Interviewer: The target is the putative catalytic core domain of a MazG-type NTP pyrophosphohydrolase from Enhygromyxa salina, and the binder is a minibinder of 85 residues.
Target sequence: MKEAMNMEEQHKLTELELNSIAYHDGLDRGKLEGKLEGKLEGLAEILFTILELRELPIDAATEARIRACNNPDLLKRWAARATQASETASIFD
Starting design: DDDEEIEKLIKGLRKAVEKLERAAAENDDDEDDEEELDEIVERLVKLLEQKIEEIEKRKIKSQYIVQLRRVSRRLRRIKRKFAGR

Backbone model:
Amino acid sequence: MKEAMNMEEQHKLTELELNSIAYHDGLDRGKLEGKLEGKLEGLAEILFTILELRELPIDAATEARIRACNNPDLLKRWAARATQASETASIFD
Amino acid sequence: DDDEEIEKLIKGLRKAVEKLERAAAENDDDEDDEEELDEIVERLVKLLEQKIEEIEKRKIKSQYIVQLRRVSRRLRRIKRKFAGR
Repeated sequence: MKEAMNMEEQHKLTELELNSIAYHDGLDRGKLEGKLEGKLEGLAEILFTILELRELPIDAATEARIRACNNPDLLKRWAARATQASETASIFD
Repeated sequence: DDDEEIEKLIKGLRKAVEKLERAAAENDDDEDDEEELDEIVERLVKLLEQKIEEIEKRKIKSQYIVQLRRVSRRLRRIKRKFAGR
């Protein structure tokens, strides 16, 4: 569409569009942050469960490191290693 | 004691499965996540089944076996959802 609007109409439309974008961006970001937090918690619980099933020790430093991780790809990699690791610490290599 | 250790395991498993079920229900289009999780969940189910067999050998309360098998079934359902089913 090539229709040009007058300056006042363009200004109002831009404000409405920015407000709508800001509202949806805030909603989307809040939804994304909650989804990421849930995913990180789930991956961490999976990792702890694998370690417990394999009877590998989980000390406080290891638990803190896993819970502080904000990278779901790392948590997935650590969980995969935990299924075959001989020692807890080797999951982080 | 054995009962407390098994109950703790079941509690942790239920928590992990619940969060995965929630993520799978809200999952939209991230196919790479699903494939990586698919392998991890497969190995988790295998480890859980091995643990169930160990518990059965000890003639521990059958209700724990039922609960653990129910968790295993929930994990397999999550795996199918990640695979696009």
How does the starting design sit?

Designer: Two binder helices lie against a mostly helical surface of the target. In helix 1, Leu9, Leu13 and Leu20 rest on the target's Leu53, Thr49 and Ile46, Ala16 touches Glu45 and Ile46, and Lys19 pairs with Glu41. Asp28, in the loop, pairs with the target's Lys35. In helix 2, Asp33 bridges to Lys39 and Lys76, Glu36 also pairs with Lys76, Ile40 covers Lys76, Ala79 and Ala80, Leu47 meets Leu53 and Arg54, and Lys51 pairs with Glu55. Structures and outcomes alike are computed with a prediction model, and no experiment confirms them.

Interviewer: The starting design is the current lead, then. Does E36D/R43S, both in helix 2, cost us anything in predicted binding to the target?

Designer: No cost; predicted binding stays about the same, and the current lead stays. Asp36 still touches the target's Lys76 but loses the salt bridge Glu36 made there, and it no longer sits near the like-charged Asp73. Ser43 keeps Arg43's contact with Thr83. Losing one attraction and one repulsion may roughly cancel.

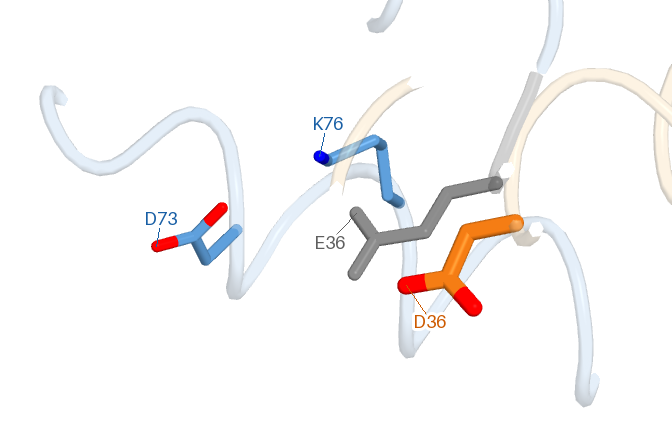
E36D near the target's Asp73 and Lys76, with the old side chain gray, the new one orange and the target's residues blue. In every panel, a dashed line is a polar contact in that particular model; the text follows the consensus of the predictions, so the two can differ.

Interviewer: If we make D33E/L47F, again in helix 2, do we lose predicted affinity?

Designer: Yes, predicted affinity falls, so the current lead stays. Glu33 keeps Asp33's salt bridge to the target's Lys39 but not the one to Lys76. Phe47 still covers Leu53 and Arg54 and adds Ile50 and Thr83. The pose shifts, though, and Leu13 lets go of Thr49. The larger phenylalanine may force that shift, but the two edits can't be separated.

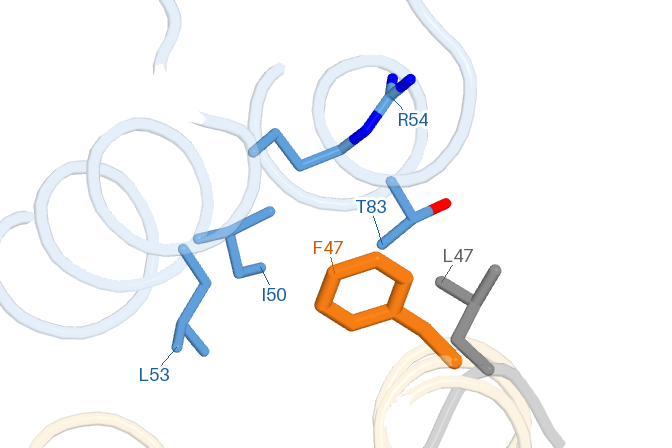
L47F near the target's Ile50, Leu53, Arg54 and Thr83, with the old binder laid onto the new pose.

Interviewer: I need a binder at least as good as the current lead. Does the L9Y/G12W candidate, changed in helix 1, clear that bar?

Designer: Yes, it is predicted to match it, without replacing it. Tyr9 loses Leu9's steady contact with the target's Leu53, while Trp12 settles on Leu53 and Thr49, where Gly12 only grazes Thr49 and Glu45. The pose shifts and Leu13 loses Thr49. Tryptophan's broad aromatic surface may make up for what leaves.

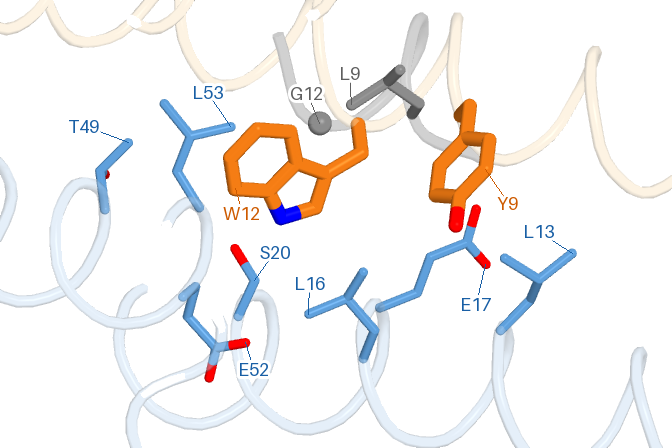
L9Y and G12W near the target's Thr49, Glu52 and Leu53, with the old binder laid onto the new pose.

Interviewer: Does K8E/D28S, one edit in helix 1 and one in the loop, cost us anything in predicted binding?

Designer: Yes, binding is predicted to be lost, and the current lead stays. Residue 8 only grazes the target's Glu52 before and after, but its charge flips from positive to negative. Ser28 has no steady contact, so Asp28's salt bridge to Lys35 is gone. Glu8 facing Glu52 may add repulsion; which edit matters more is open.

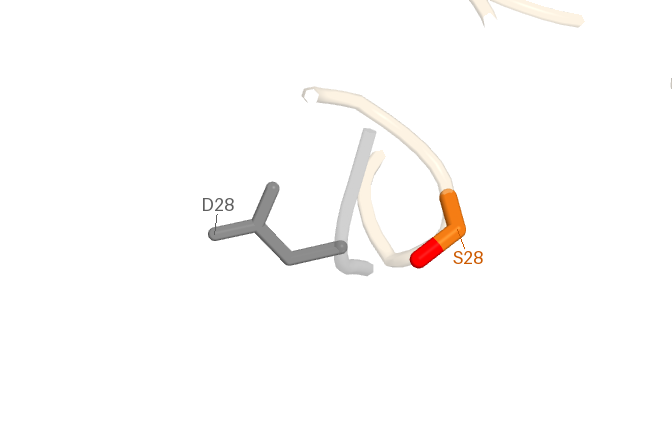
D28S, with the old binder laid onto the new pose and no target residue close enough to be drawn.

Interviewer: If we make K15N/L20Y in helix 1, do we lose predicted affinity?

Designer: Yes, the model expects affinity to fall, and the current lead stays. Lys15 rests on the target's Glu45, which Asn15 merely grazes. Leu20 rests on Ile46, and Tyr20 has no steady contact at all. Asp28 also loses its bridge to Lys35. Tyrosine is more polar than leucine, which may suit oily Ile46 less well.

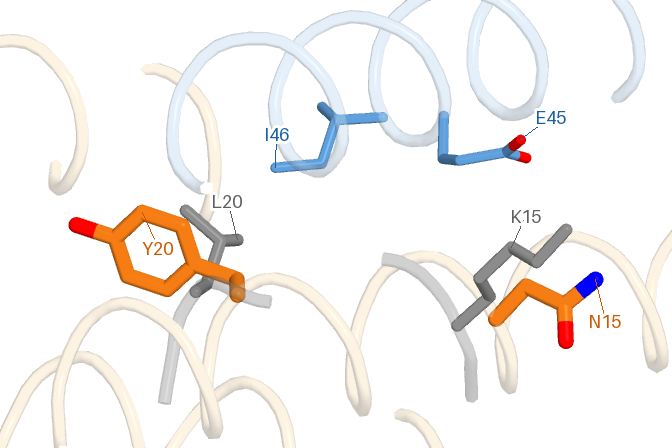
K15N and L20Y near the target's Glu45 and Ile46.

Interviewer: Does the D33A/L37I candidate, with both edits in helix 2, at least match the current lead?

Designer: No, it is predicted to fall far short, and the current lead stays. Asp33 bridges to the target's Lys39 and Lys76, and Leu37 leans on Lys76. The model gives no trustworthy placement for the edited binder, so its new contacts can't be read. Alanine has no charge to offer those lysines, a likely handicap, though L37I comes along with it.

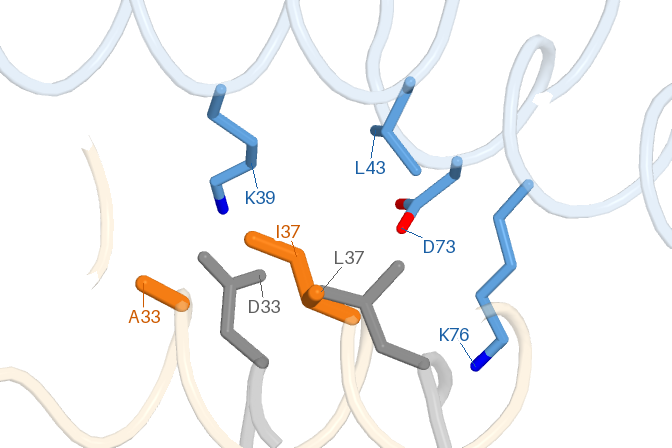
D33A and L37I near the target's Lys39, Leu43, Asp73 and Lys76.

Interviewer: Does L20K/D33Y, one edit in each helix, cost us anything in predicted binding?

Designer: Yes, a large loss is predicted, and the current lead stays. Leu20 covers the target's Ile46, and Asp33 holds Lys39 and Lys76. Again the modelled pose is too uncertain to show what Lys20 and Tyr33 do. One edit puts a charge where an oily contact was and the other removes a charge that was paired, so either may hurt.

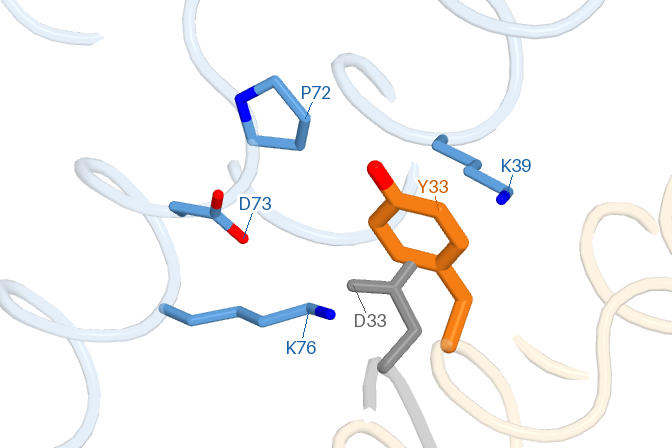
D33Y near the target's Lys39, Pro72, Asp73 and Lys76.

Interviewer: If we make K19H/A23M in helix 1, do we lose predicted affinity?

Designer: No, we are predicted to gain it, so this candidate becomes the current lead and both edits carry forward. His19 gives up Lys19's salt bridge with the target's Glu41 but still touches Glu41 and Gly42, and adds Glu45. Ala23 has no steady contact, whereas Met23 reaches Lys39, Gly42 and Leu43. Methionine's longer, oily side chain probably suits Leu43, though the edits aren't tested apart.

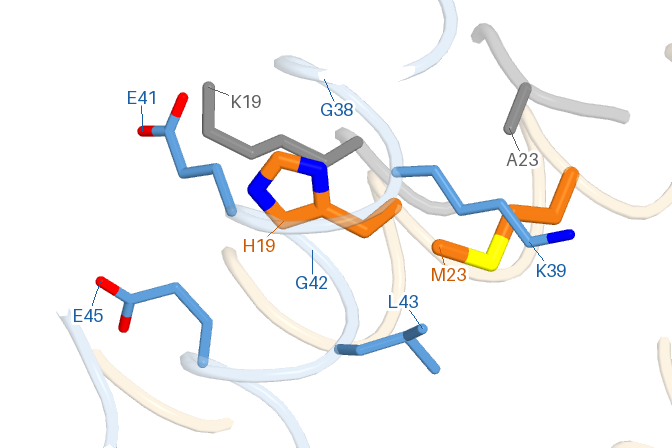
K19H and A23M near the target's Gly38, Lys39, Glu41, Gly42, Leu43 and Glu45.

Interviewer: On that new lead, does the A16L/L47Y candidate, with one edit in each helix, clear the bar?

Designer: No, it falls far short in the prediction, and the current lead stays. Leu16 keeps Ala16's contacts with the target's Ile46 and Thr49 and adds Ile50 and Leu53. Tyr47 keeps Arg54 and Thr83 and adds Leu53. Yet Leu9 loses Leu53 and Leu13 loses Thr49. The bulkier side chains may crowd out their neighbors.

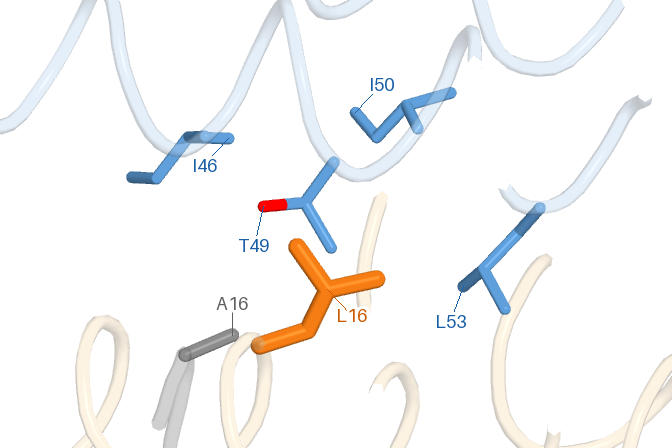
A16L near the target's Ile46, Thr49, Ile50 and Leu53, with the old binder laid onto the new pose.

Interviewer: Does L9R/D33W, again split between the helices, cost us anything in predicted binding?

Designer: Yes, predicted binding is lost, and the current lead stays. Arg9 doesn't hold Leu9's place on the target's Leu53, and Trp33 touches nothing steadily, so both of Asp33's bridges, to Lys39 and Lys76, disappear. The pose shifts as well. Tryptophan carries no negative charge to pair with the lysines, which may be part of the cost.

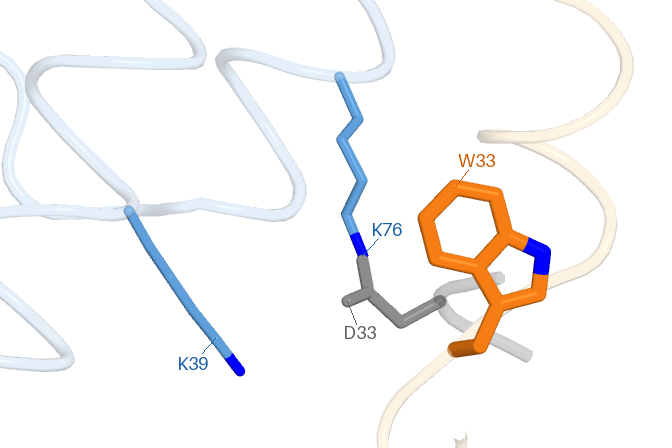
D33W near the target's Lys39 and Lys76.

Interviewer: If we make L13Y/K51F, one edit per helix, do we lose predicted affinity?

Designer: Yes, affinity is predicted to fall sharply, and the current lead stays. Tyr13 trades Leu13's contact with the target's Thr49 for one with Leu53. Phe51 has no steady contact, whereas Lys51 rests on Leu53 and pairs with Glu55. Losing that charge pair may contribute, but L13Y can't be ruled out.

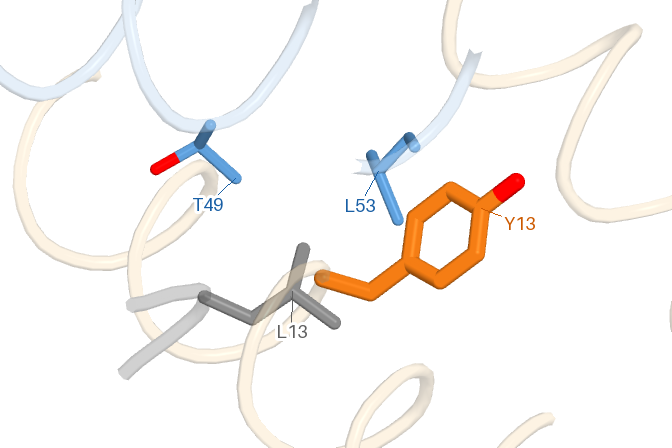
L13Y near the target's Thr49 and Leu53.

Interviewer: Is the L9H/L48A candidate, edited in both helices, at least as good as the current lead?

Designer: No, it is predicted to fall short, and the current lead stays. His9 keeps Leu9's contact with the target's Leu53, and its side chain adds a hydrogen bond to the backbone of Glu52. Ala48 loses the slight touch Leu48 has on Leu53, and Lys51 no longer rests there. These contacts don't clearly account for the drop.

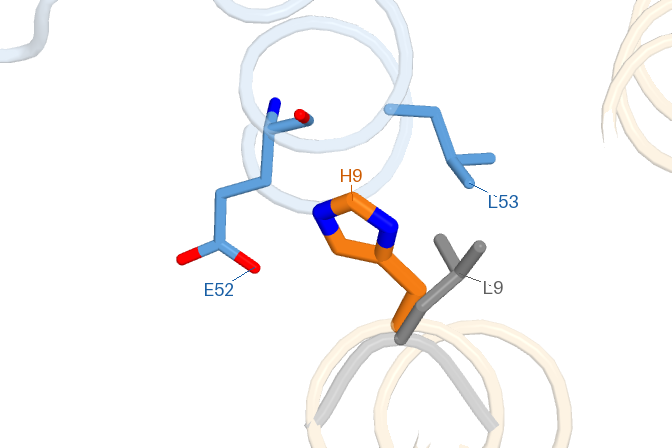
L9H near the target's Glu52 and Leu53, with the old binder laid onto the new pose.

Interviewer: Does L20W/L44M, one edit in each helix, cost us anything in predicted binding?

Designer: Yes, the prediction is a loss, and the current lead stays. Trp20 still covers the target's Ile46, as Leu20 does, and Met44 keeps Leu44's contact with Ile50 while adding Ile46 and Thr49. Elsewhere, Met23 lets go of Gly42 and Leu43. The edited positions lose nothing themselves, so their contacts leave the result unexplained.

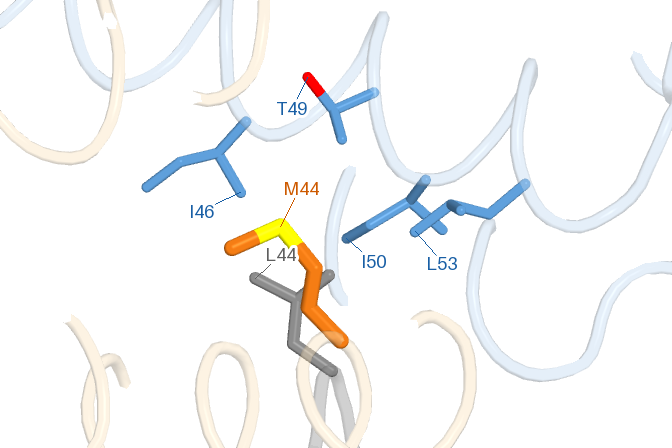
L44M near the target's Ile46, Thr49, Ile50 and Leu53.

Interviewer: If we make I40M/L47R in helix 2, do we lose predicted affinity?

Designer: Yes, a large fall is predicted, and the current lead stays. Met40 leaves the target's Lys76 and Ala80, where Ile40 sits, for Leu43 and Ile46. Arg47 still touches Arg54, and its side chain hydrogen-bonds to the backbone of Thr83. Two arginines side by side probably repel, though I40M may share the blame.

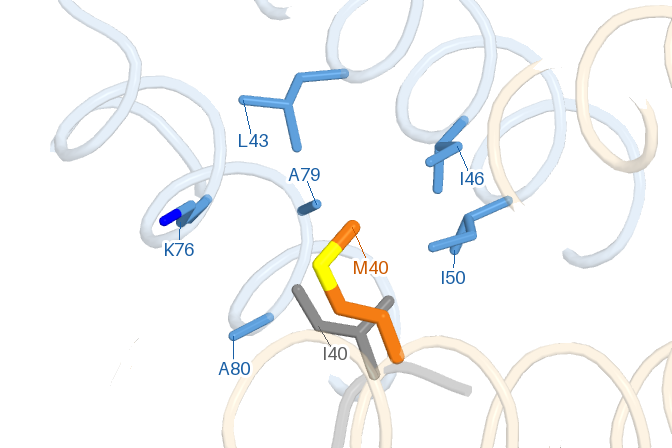
I40M near the target's Leu43, Ile46, Ile50, Lys76, Ala79 and Ala80.

Interviewer: Does the L9N/L47T candidate, with an edit in each helix, meet the standard of the current lead?

Designer: No, it is predicted to fall far short, and the current lead stays. Asn9 only grazes the target's Leu53, which Leu9 covers. Thr47 keeps Leu47's contact with Thr83 but loses Arg54. Leu13 also loses Thr49. Smaller, more polar side chains probably cover this oily patch less well.

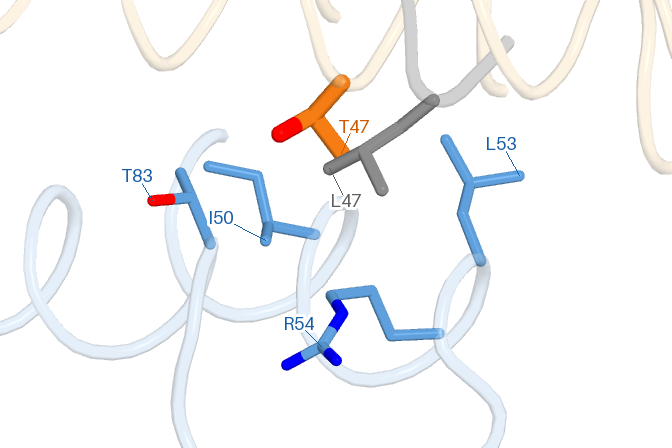
L47T near the target's Ile50, Leu53, Arg54 and Thr83.

Interviewer: Does L9Y/R43N cost us anything in predicted binding? L9Y is back, now on a different lead and with a new partner in helix 2.

Designer: Yes, predicted binding is lost, and the current lead stays. This time Tyr9 does keep Leu9's contact with the target's Leu53. Asn43 keeps Arg43's hydrogen bond and contact with Thr83 but no longer reaches Gln84, perhaps because it is shorter. That is a small change, and it may not be the whole story.

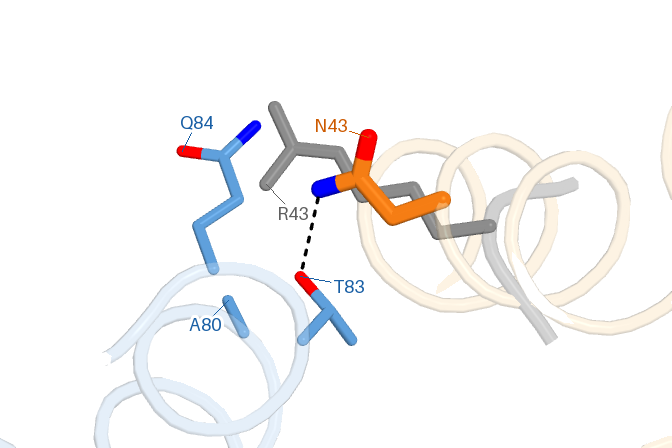
R43N near the target's Ala80, Thr83 and Gln84.

Interviewer: If we make E36D/I40Y in helix 2, do we lose predicted affinity?

Designer: Yes, predicted affinity falls, and the current lead stays. Asp36 has no steady contact here, so Glu36's salt bridge to the target's Lys76 goes. Tyr40 keeps Ile40's contact with Lys76 but swaps Ala80 for Ala79. The pose shifts, and Leu9 and Leu13 lose their contacts with Leu53 and Thr49. Tyrosine's extra bulk may drive the shift.

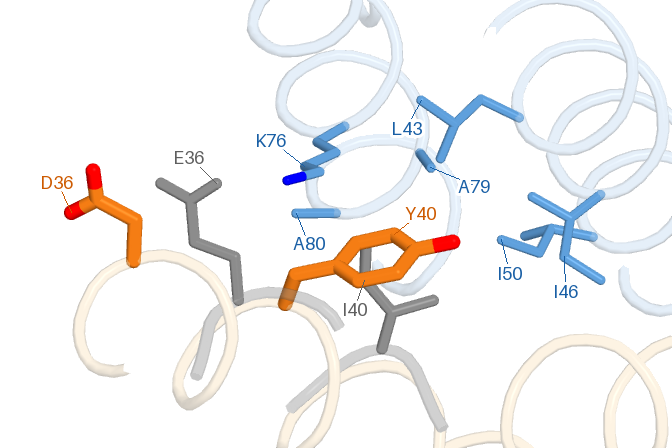
E36D and I40Y near the target's Leu43, Ile46, Ile50, Lys76, Ala79 and Ala80.

Interviewer: Does the A16S/E36D candidate, one edit per helix, clear the bar set by the current lead?

Designer: Yes, and it is predicted to surpass it, so it becomes the current lead with both edits carried forward. Ser16 keeps Ala16's contacts with the target's Ile46 and Thr49, and its side chain adds hydrogen bonds to Thr49 and to the backbone of Glu45. Asp36 keeps Glu36's salt bridge to Lys76, still close to Asp73. Asp28 loses its bridge to Lys35, and Ile40 loses Ala80. Serine, small and polar, probably suits this spot, though E36D isn't tested alone.

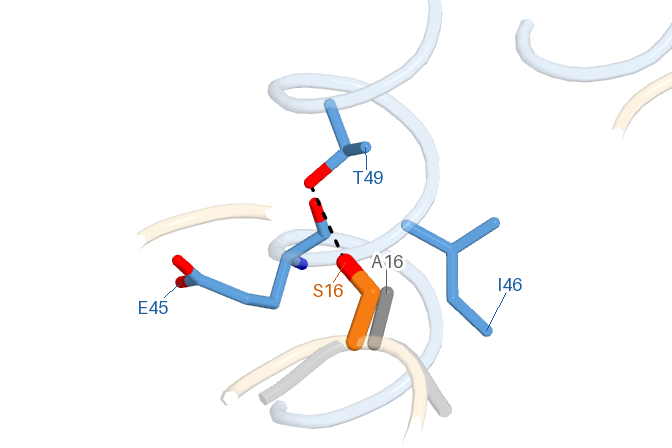
A16S near the target's Glu45, Ile46 and Thr49.

Interviewer: Which candidate stands at the end?

Designer: That last one. It carries A16S, K19H, A23M and E36D, and is predicted to bind far better than the starting design, with a confidently modelled interface.
Final design: DDDEEIEKLIKGLRKSVEHLERMAAENDDDEDDEEDLDEIVERLVKLLEQKIEEIEKRKIKSQYIVQLRRVSRRLRRIKRKFAGR

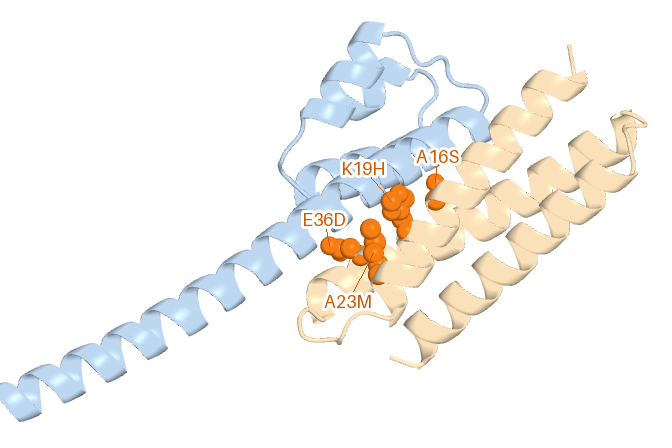
The whole final complex, with the target pale blue, the binder pale orange, and Ser16, His19, Met23 and Asp36 as orange spheres.

Interviewer: So what does this target want from a binder?

Designer: The predictions favor an oily stripe flanked by charges, with the caveat that every candidate pairs two edits, so no position is proven alone. On helix 1, leucines at 9, 13 and 20 suit the target's Leu53, Thr49 and Ile46. Every replacement tried at 13 and 20 sits in a losing candidate; at 9 only tyrosine ever breaks even, and only once. Position 16 favors something small, ideally able to hydrogen-bond, as serine does. Histidine at 19 and methionine at 23 arrive together in a gain.

On helix 2, position 33 favors aspartate, facing Lys39 and Lys76: glutamate, alanine, tyrosine and tryptophan all appear in losing candidates. Position 36 accepts either acid, provided the rest of the pose holds. Isoleucine at 40 and leucine at 47 look best kept, since bulkier, charged or polar substitutes there all come with losses. Lysine at 51 suits Glu55. The bridge from Asp28 to Lys35 seems less essential, as the best design does without it.

What to avoid is bulk that shifts the pose, uncharged side chains facing the lysines, and like charges beside Arg54 or Glu52. More contacts alone are no guarantee: several losing candidates gain them.